# A nanobody against a DUF1817 protein: reading the interface

The starting design is a nanobody that lays its three CDR loops and part of its framework against a largely helical surface of a DUF1817 domain-containing protein from Synechococcus elongatus. All structures and outcomes here are computed predictions, not measurements, and real binding may differ.

Target sequence: MPPTFASDQAWQAAEAVLQPSFIRLIDNLRQVLEASDWQHQVDQQLLWPEGTSDQEQQRWQDLELQLYRASEAEAPALEQELAALPTPQPVYTLQLDQGDRHHQFDLWELCWQLCCPAWQPSGDYDGQVDPVLLTPDGECDWDRLEIKTRQFVEQLLAQVNAASAPETVSDR

Starting nanobody: EVQLVESGGGLVQAGGSLRLSCVASGITSRSDMQAWYRQPPGNERDWVATILGKGSFYADSVKGRFTVSRDNAKNTLYLQMNSLEPEDTATYYCWDFAEIIWGQGTLVTVSS

Predicted starting complex, target first:
Amino acid sequence: MPPTFASDQAWQAAEAVLQPSFIRLIDNLRQVLEASDWQHQVDQQLLWPEGTSDQEQQRWQDLELQLYRASEAEAPALEQELAALPTPQPVYTLQLDQGDRHHQFDLWELCWQLCCPAWQPSGDYDGQVDPVLLTPDGECDWDRLEIKTRQFVEQLLAQVNAASAPETVSDR
Amino acid sequence: EVQLVESGGGLVQAGGSLRLSCVASGITSRSDMQAWYRQPPGNERDWVATILGKGSFYADSVKGRFTVSRDNAKNTLYLQMNSLEPEDTATYYCWDFAEIIWGQGTLVTVSS
């Protein structure tokens, strides 16, 4: 489950840090995996609200592509049509393959583990972003983010290399 | 089959400007995240700028001088580079997150 933040201040800090963290996570994963023996791929899937018909799914995808390519004049009408349809959630899964060994990770879950040290996927726990990742002004501290992200990704790869079977990387 | 093709590199004097383009072909351009990287001669590839959704993010070394943008109708990612410095000399690559692919690169040389 995604982290939740109990205060406006905690939400503002999360907004400042989560997208930068995702950007740096992806780049550090790429660098570390390109230097490894792991074949790697990212799959994107859409998770539809329960009860969404095939027609609604197809219509949403057609409209989203049209909006993606739309001019400023075209966009408002397309946005209105999209708002009338169920909204899917994108899921990004990192796939790692080496011979018979296979691992997969939800990239946003990795991002939450990286930047929300108290977050756990199974609990009723409200998180906060790691304050080390913030400047005194409440902006993202990109230098500290880079250090933490590299360490996180290197530790993740070490755990994957040590695993003997496909499984979720265990928390330590 | 998706291919990324960068263009717009060349020789420019310090203080000058260039606009790089990256055209995606082969599939629909539904990328949520695209980026520019650069590789200075003899060095590793460095992150330059990313579009993620509607947000734009920059490495500190280029912030305020470079602007990343995207024209989805043309399947083209742009990098506007202003106030160029000799340290910006590099081969510039575009990158697409969903496809995990690189372009071939376009060389930018900034002379003093």

Numbering runs sequentially along each chain, not by an antibody scheme. Residues belong to the binder unless marked as the target's.

At the centre lies a target helix bearing Q19, P20, F22, I23 and I26. The binder surrounds it with M33 from CDR1, framework W47, T50, L52 and F57 from CDR2, and W95 and F97 from CDR3. Framework Y37, N72 and W102 hydrogen-bond to target D27, Y68 and E34, respectively. Each mutant is built from, and compared with, the best design so far, called the template.

## The CDR1 edge

The first mutant is R30→L/D32→T. R30 grazes target Q44, E64 and Y68, while D32 hydrogen-bonds to target Y92. The pair is predicted to be tolerated, with no gain, so the template stays. L30 brushes only target Q44, and T32 keeps the hydrogen bond, suggesting that a small hydroxyl side chain can stand in for the carboxylate.

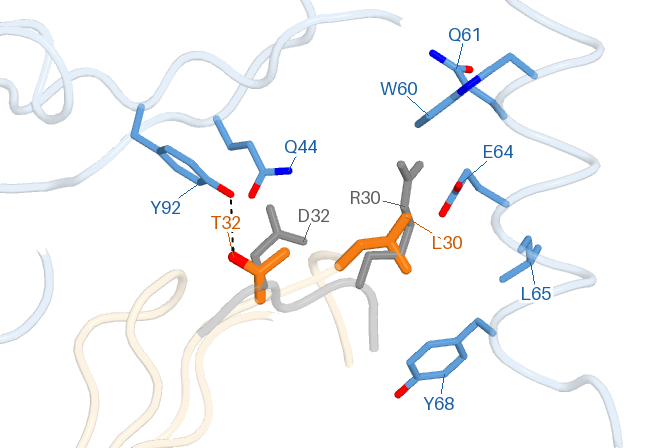
R30→L/D32→T near target Q44, E64, Y68 and Y92, with old side chains gray, new ones orange and target residues blue. The close-ups each come from a single predicted structure, whose polar contacts are dashed; the discussion ignores those that don't recur across predictions.

## Around the central helix

D32→E/F57→L/W95→Y/I100→F alters the partner of target Y92 and three packing residues: F57 covers target Q19, P20, I23 and W142, W95 lies on target I26 and R30, and I100 meets target V42. This mutant is predicted to bind far more weakly. E32 loses the hydrogen bond, L57 gives up target P20 and W142, and both Y95 and M33 lose target I26. F100 spreads over target H40, Q41 and V42, but this apparently cannot offset thinner packing on the helix.

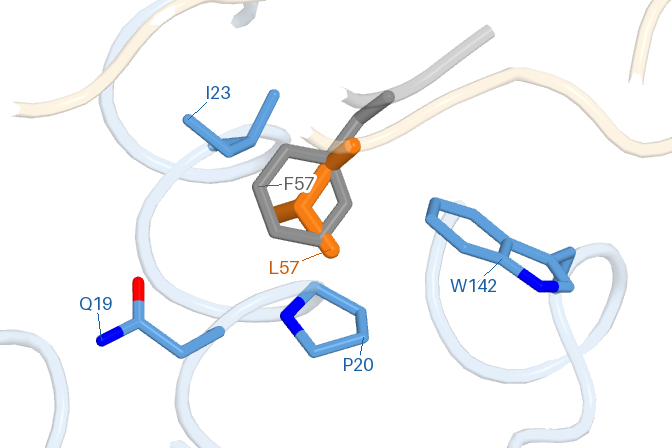
F57→L beside target Q19, P20, I23 and W142.

In F57→D/F97→M, the ring covering target P20 and W142 changes along with F97, which sits among target F22, I26, V42, Y92 and L107. The combination is predicted to be very damaging. No reliable binding arrangement emerges, so new contacts are unknown. A charge on a mostly nonpolar patch and the loss of a well-surrounded ring are both plausible causes.

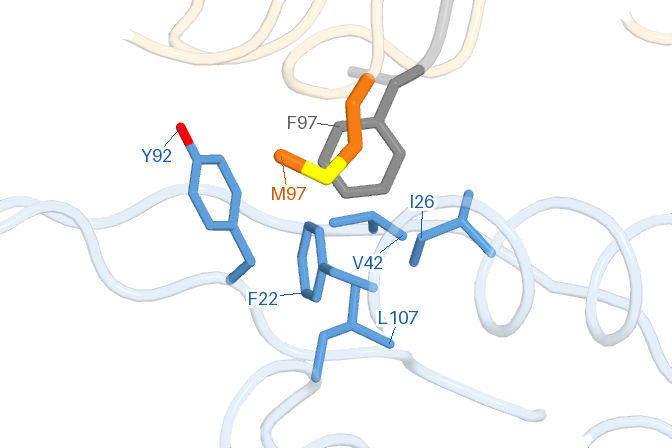
F97→M among target F22, I26, V42, Y92 and L107.

D32→I/T50→M/L52→S/W95→I touches all three loops. D32 bonds to target Y92, T50 and L52 meet target I23, with L52 also on target Q19, and W95 covers target I26 and R30. The mutant is predicted to bind much worse and cannot be placed with confidence. Shrinking L52 and W95 probably removes packing, while methionine may crowd position 50.

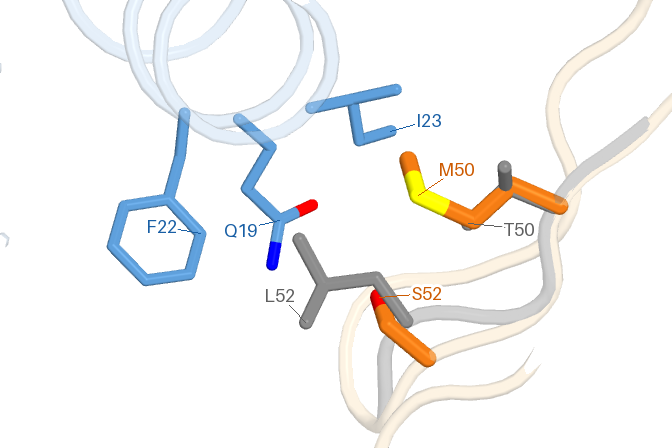
L52→S and T50→M, laid onto the template's pose, with target Q19, F22 and I23.

Next comes S29→V/M33→W/F57→V/W95→E. S29 skims target Y68, M33 rests on target F22, I23 and I26, and F57 and W95 flank it along the same helix. These mutations are predicted to be severely harmful, leaving the complex without a dependable structure. Removing two aromatic side chains while adding bulk between them may spoil the fit.

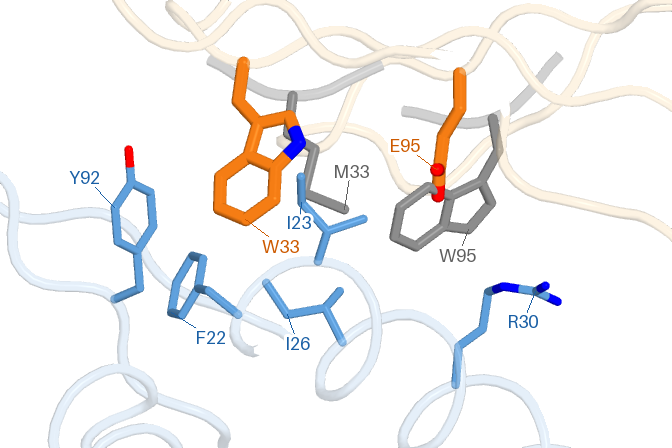
M33→W and W95→E with target F22, I23, I26, R30 and Y92.

R30→Q/F57→K pairs a light contact near target E64 with the ring over target P20 and W142. Binding is predicted to be far weaker, and the binder's placement becomes uncertain. Since position 30 has already accepted leucine, suspicion falls on lysine, a flexible, charged replacement for a flat ring.

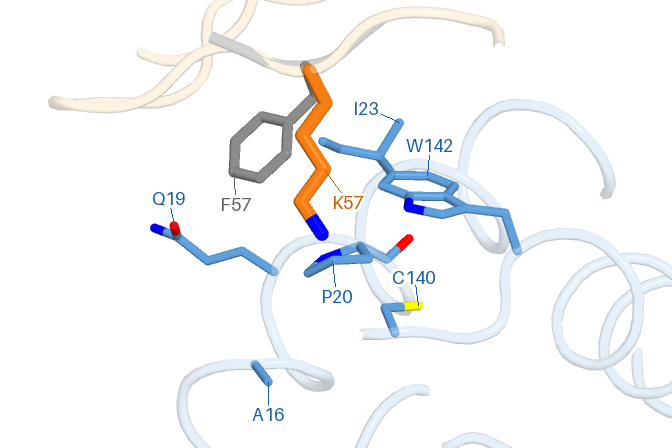
F57→K, overlaid on the template's pose, near target Q19, P20, I23 and W142.

D32→M/L52→R/A98→M/I100→F changes the bond to target Y92, the leucine on target Q19 and I23, and two residues at target V42, which A98 only grazes. The set is predicted to be highly damaging. No convincing complex results. Arginine may be hard to accommodate against the helix, although its effect is not isolated.

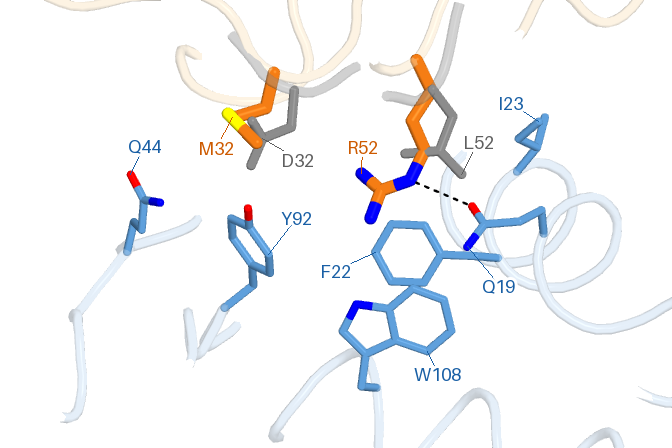
L52→R and D32→M with target Q19, F22, I23, Y92 and W108.

F57→H changes only the ring lying on target Q19, P20, I23 and W142. This mutant is predicted to bind more tightly and becomes the template. H57 keeps all those contacts and adds a hydrogen bond to target Q19. Histidine probably suits the site because it offers a polar nitrogen while remaining a flat ring, which leucine, aspartate, valine and lysine are not.

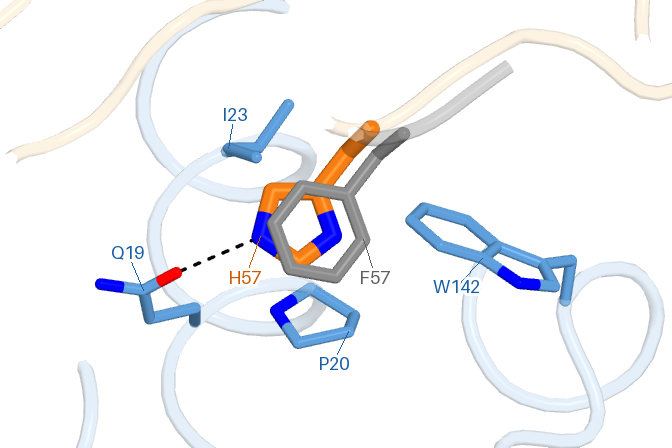
F57→H against target Q19, P20, I23 and W142.

T50→V swaps a hydroxyl for a methyl in a residue touching target I23. The mutant is predicted to bind far worse. V50 still meets target I23, though W47 no longer does. That small change hardly explains so large a penalty, and the hydroxyl may have a structural role that these contacts do not reveal.

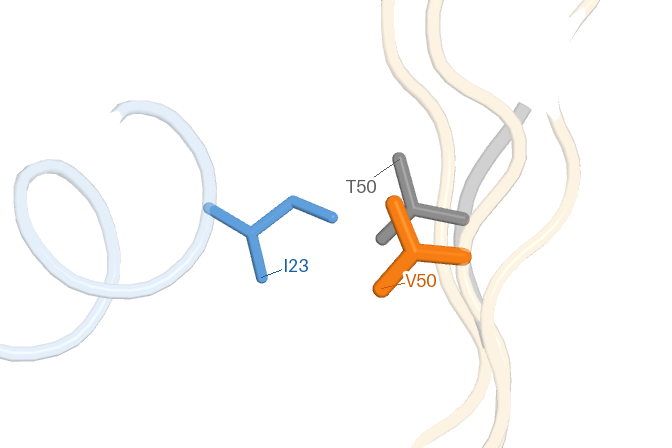
T50→V next to target I23.

## Between the helix and the neighbouring strands

In M33→Y/I100→Q, the old methionine lies on target F22, I23 and I26, and the isoleucine on target Q41 and V42. The pair is predicted to be advantageous, and both mutations join the template. Y33 contacts target F22 and I23, Q100 retains target V42, and D32 loses its bond to target Y92. The contacts do not explain the gain. A ring may fit better against the helix, or glutamine may suit the interface edge, but neither can be credited alone.

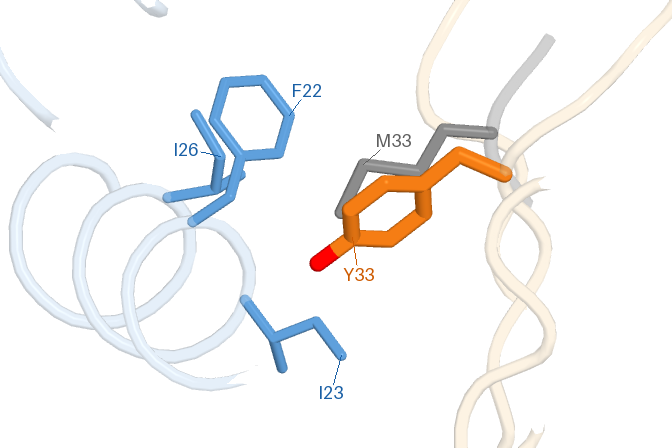
M33→Y beside target F22, I23 and I26.

## The rim and its links to the core

S29→R/G53→F involves a serine just reaching target L65 and a glycine with no steady partner. The change is predicted to be harmless but brings no benefit and is not kept. R29 rests against target Q44, and F53 brushes target Q19 and W108. These peripheral contacts seem to add little.

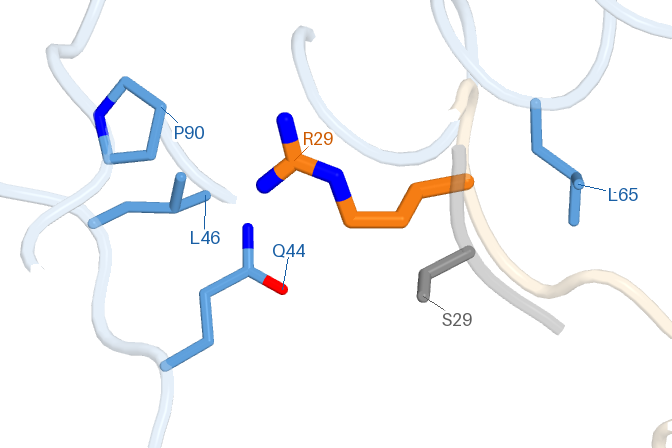
S29→R near target Q44, L46, L65 and P90.

Consider R30→F/S31→H/G55→A/Q100→R. In this template, R30 forms a salt bridge with target E64 and leans on target Y68. S31 and G55 lightly touch target Y68 and Q19, respectively, and Q100 meets target V42. The mutant is predicted to bind much more weakly. F30 shifts to target W60 and P90, R100 adds target Q41, and the L52 backbone loses a hydrogen bond that the template makes to target Q19. Losing this bond and the salt bridge may outweigh the new packing.

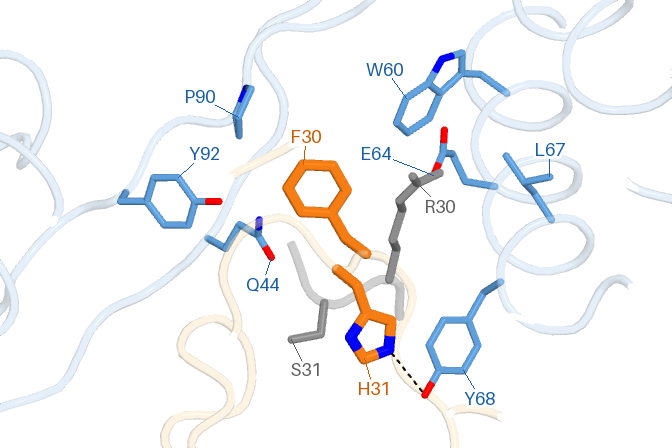
R30→F and S31→H with target W60, E64, Y68 and P90.

I27→P/T28→I replaces one residue lying on target Y68 and another grazing target L65. Binding is predicted to be about the same, and the template is unchanged. P27 keeps target Y68, I28 has no stable contact, and D32 regains its bond to target Y92. This stretch of CDR1 appears permissive.

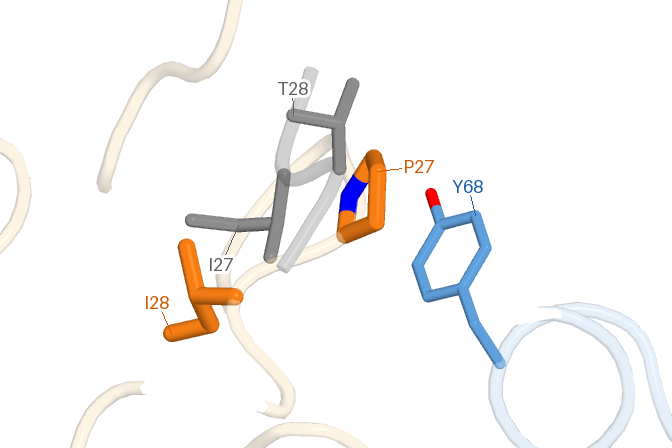
I27→P/T28→I beside target Y68.

R30→P/Y33→L/G53→L/Q100→T alters the salt bridge to target E64, the ring on target F22 and I23, a glycine without a partner, and the glutamine on target V42. Together they are predicted to be very harmful. The salt bridge disappears, L33 trades target I23 for Y92, T100 moves to target Q41, and L53 finds no partner. L52 and F97 both lose target F22, and L52 also loses its bond to target Q19, suggesting that the disturbance spreads into the core.

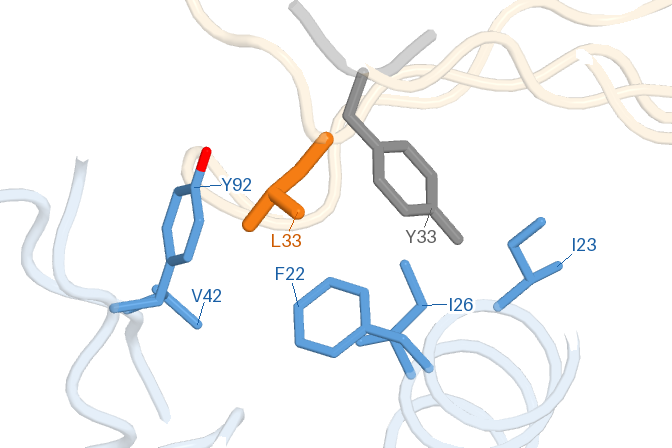
Y33→L among target F22, I23, I26, V42 and Y92.

In T28→P/R30→K/G55→L/F97→Y, the old T28 and G55 skim target L65 and Q19, R30 pairs with target E64, and F97 occupies the pocket around target F22 and L107. The mutant is predicted to bind far worse, with no trustworthy pose. Burying a tyrosine hydroxyl in that largely nonpolar pocket could be costly, though the other mutations may contribute.

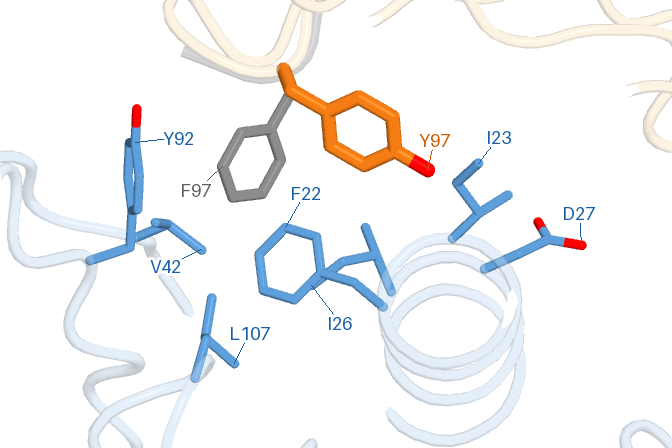
F97→Y, placed on the template's pose, among target F22, I26, V42, Y92 and L107.

## CDR2 and target Q19

L52→S/G55→Y changes a leucine that contacts target Q19, F22 and I23 and a glycine that grazes target Q19. The pair is predicted to be strongly damaging. S52 hydrogen-bonds to target Q19 but loses target F22. Y55 covers target Q19, P20 and I23, while H57 loses its hydrogen bond and its contact with target P20. The tyrosine seems to compete with H57 for the same surface.

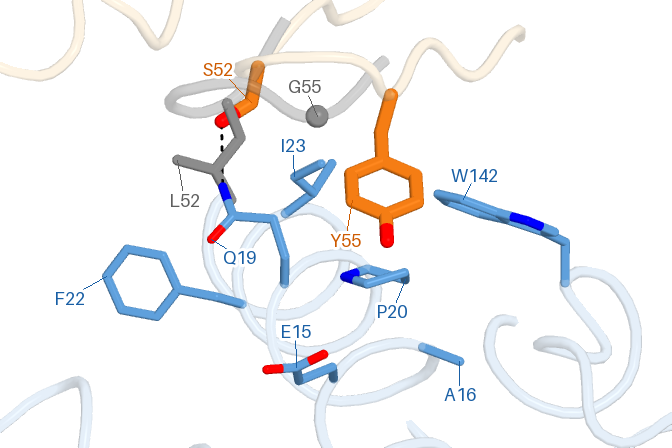
L52→S/G55→Y with target Q19, P20, F22, I23 and W142.

T28→E/G53→F/G55→N/A98→L changes lightly engaged positions: T28, G55 and A98 just reach target L65, Q19 and Q44, respectively, and G53 has no steady contact. This mutant is predicted to bind better, and all four mutations are kept. N55 hydrogen-bonds to target Q19 and L98 settles on target V42, while E28 and F53 make only glancing contacts. Elsewhere, D32 and N72 gain bonds to target Y92 and Y68, and Y33 reaches target I26. In exchange, L52 loses its backbone bond, and H57 stops packing against target Q19 and W142, though its hydrogen bond remains. N55 and L98 are plausible contributors, but neither is tested alone.

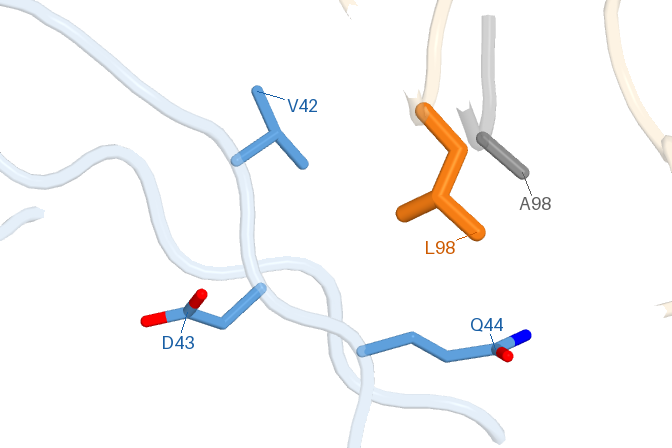
A98→L beside target V42, D43 and Q44.

## The whole interface

The best design carries T28→E/M33→Y/G53→F/G55→N/F57→H/A98→L/I100→Q. It is predicted to bind far more tightly than the start, with a confidently modelled interface.

Final nanobody: EVQLVESGGGLVQAGGSLRLSCVASGIESRSDYQAWYRQPPGNERDWVATILFKNSHYADSVKGRFTVSRDNAKNTLYLQMNSLEPEDTATYYCWDFLEQIWGQGTLVTVSS

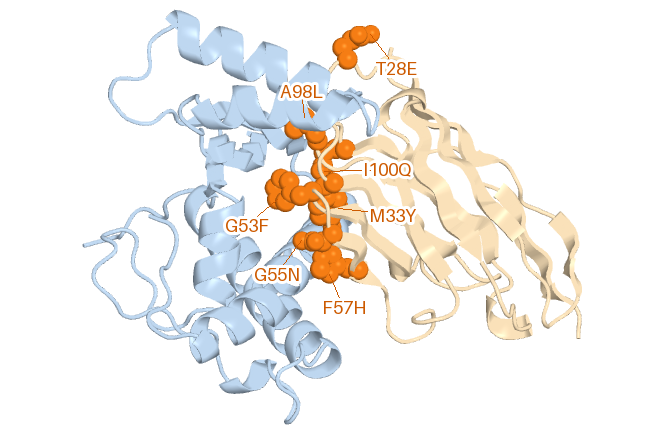
The final complex, with the target pale blue, the binder pale orange and side chains that differ from the start as orange spheres.

The predictions favor a close, largely aromatic cover over target F22, I23 and I26, supplied by Y33, W47, L52, W95 and F97, with threonine retained at 50. Near target Q19 they favor compact hydrogen-bonding side chains: histidine at 57, the only gain traced to a single mutation, and possibly asparagine at 55. Around this core, the favored design keeps R30 paired with target E64, a small polar residue at 32, L98 and Q100 on target V42, and the framework hydrogen bonds from Y37, N72 and W102. Positions 27 to 29 and 53 allow some variation.

The predictions argue directly against valine at 50. With less certainty, because these mutations come in groups, they also disfavor non-aromatic residues at 57, serine or arginine at 52, bulky residues at 55, and replacing W95 or F97.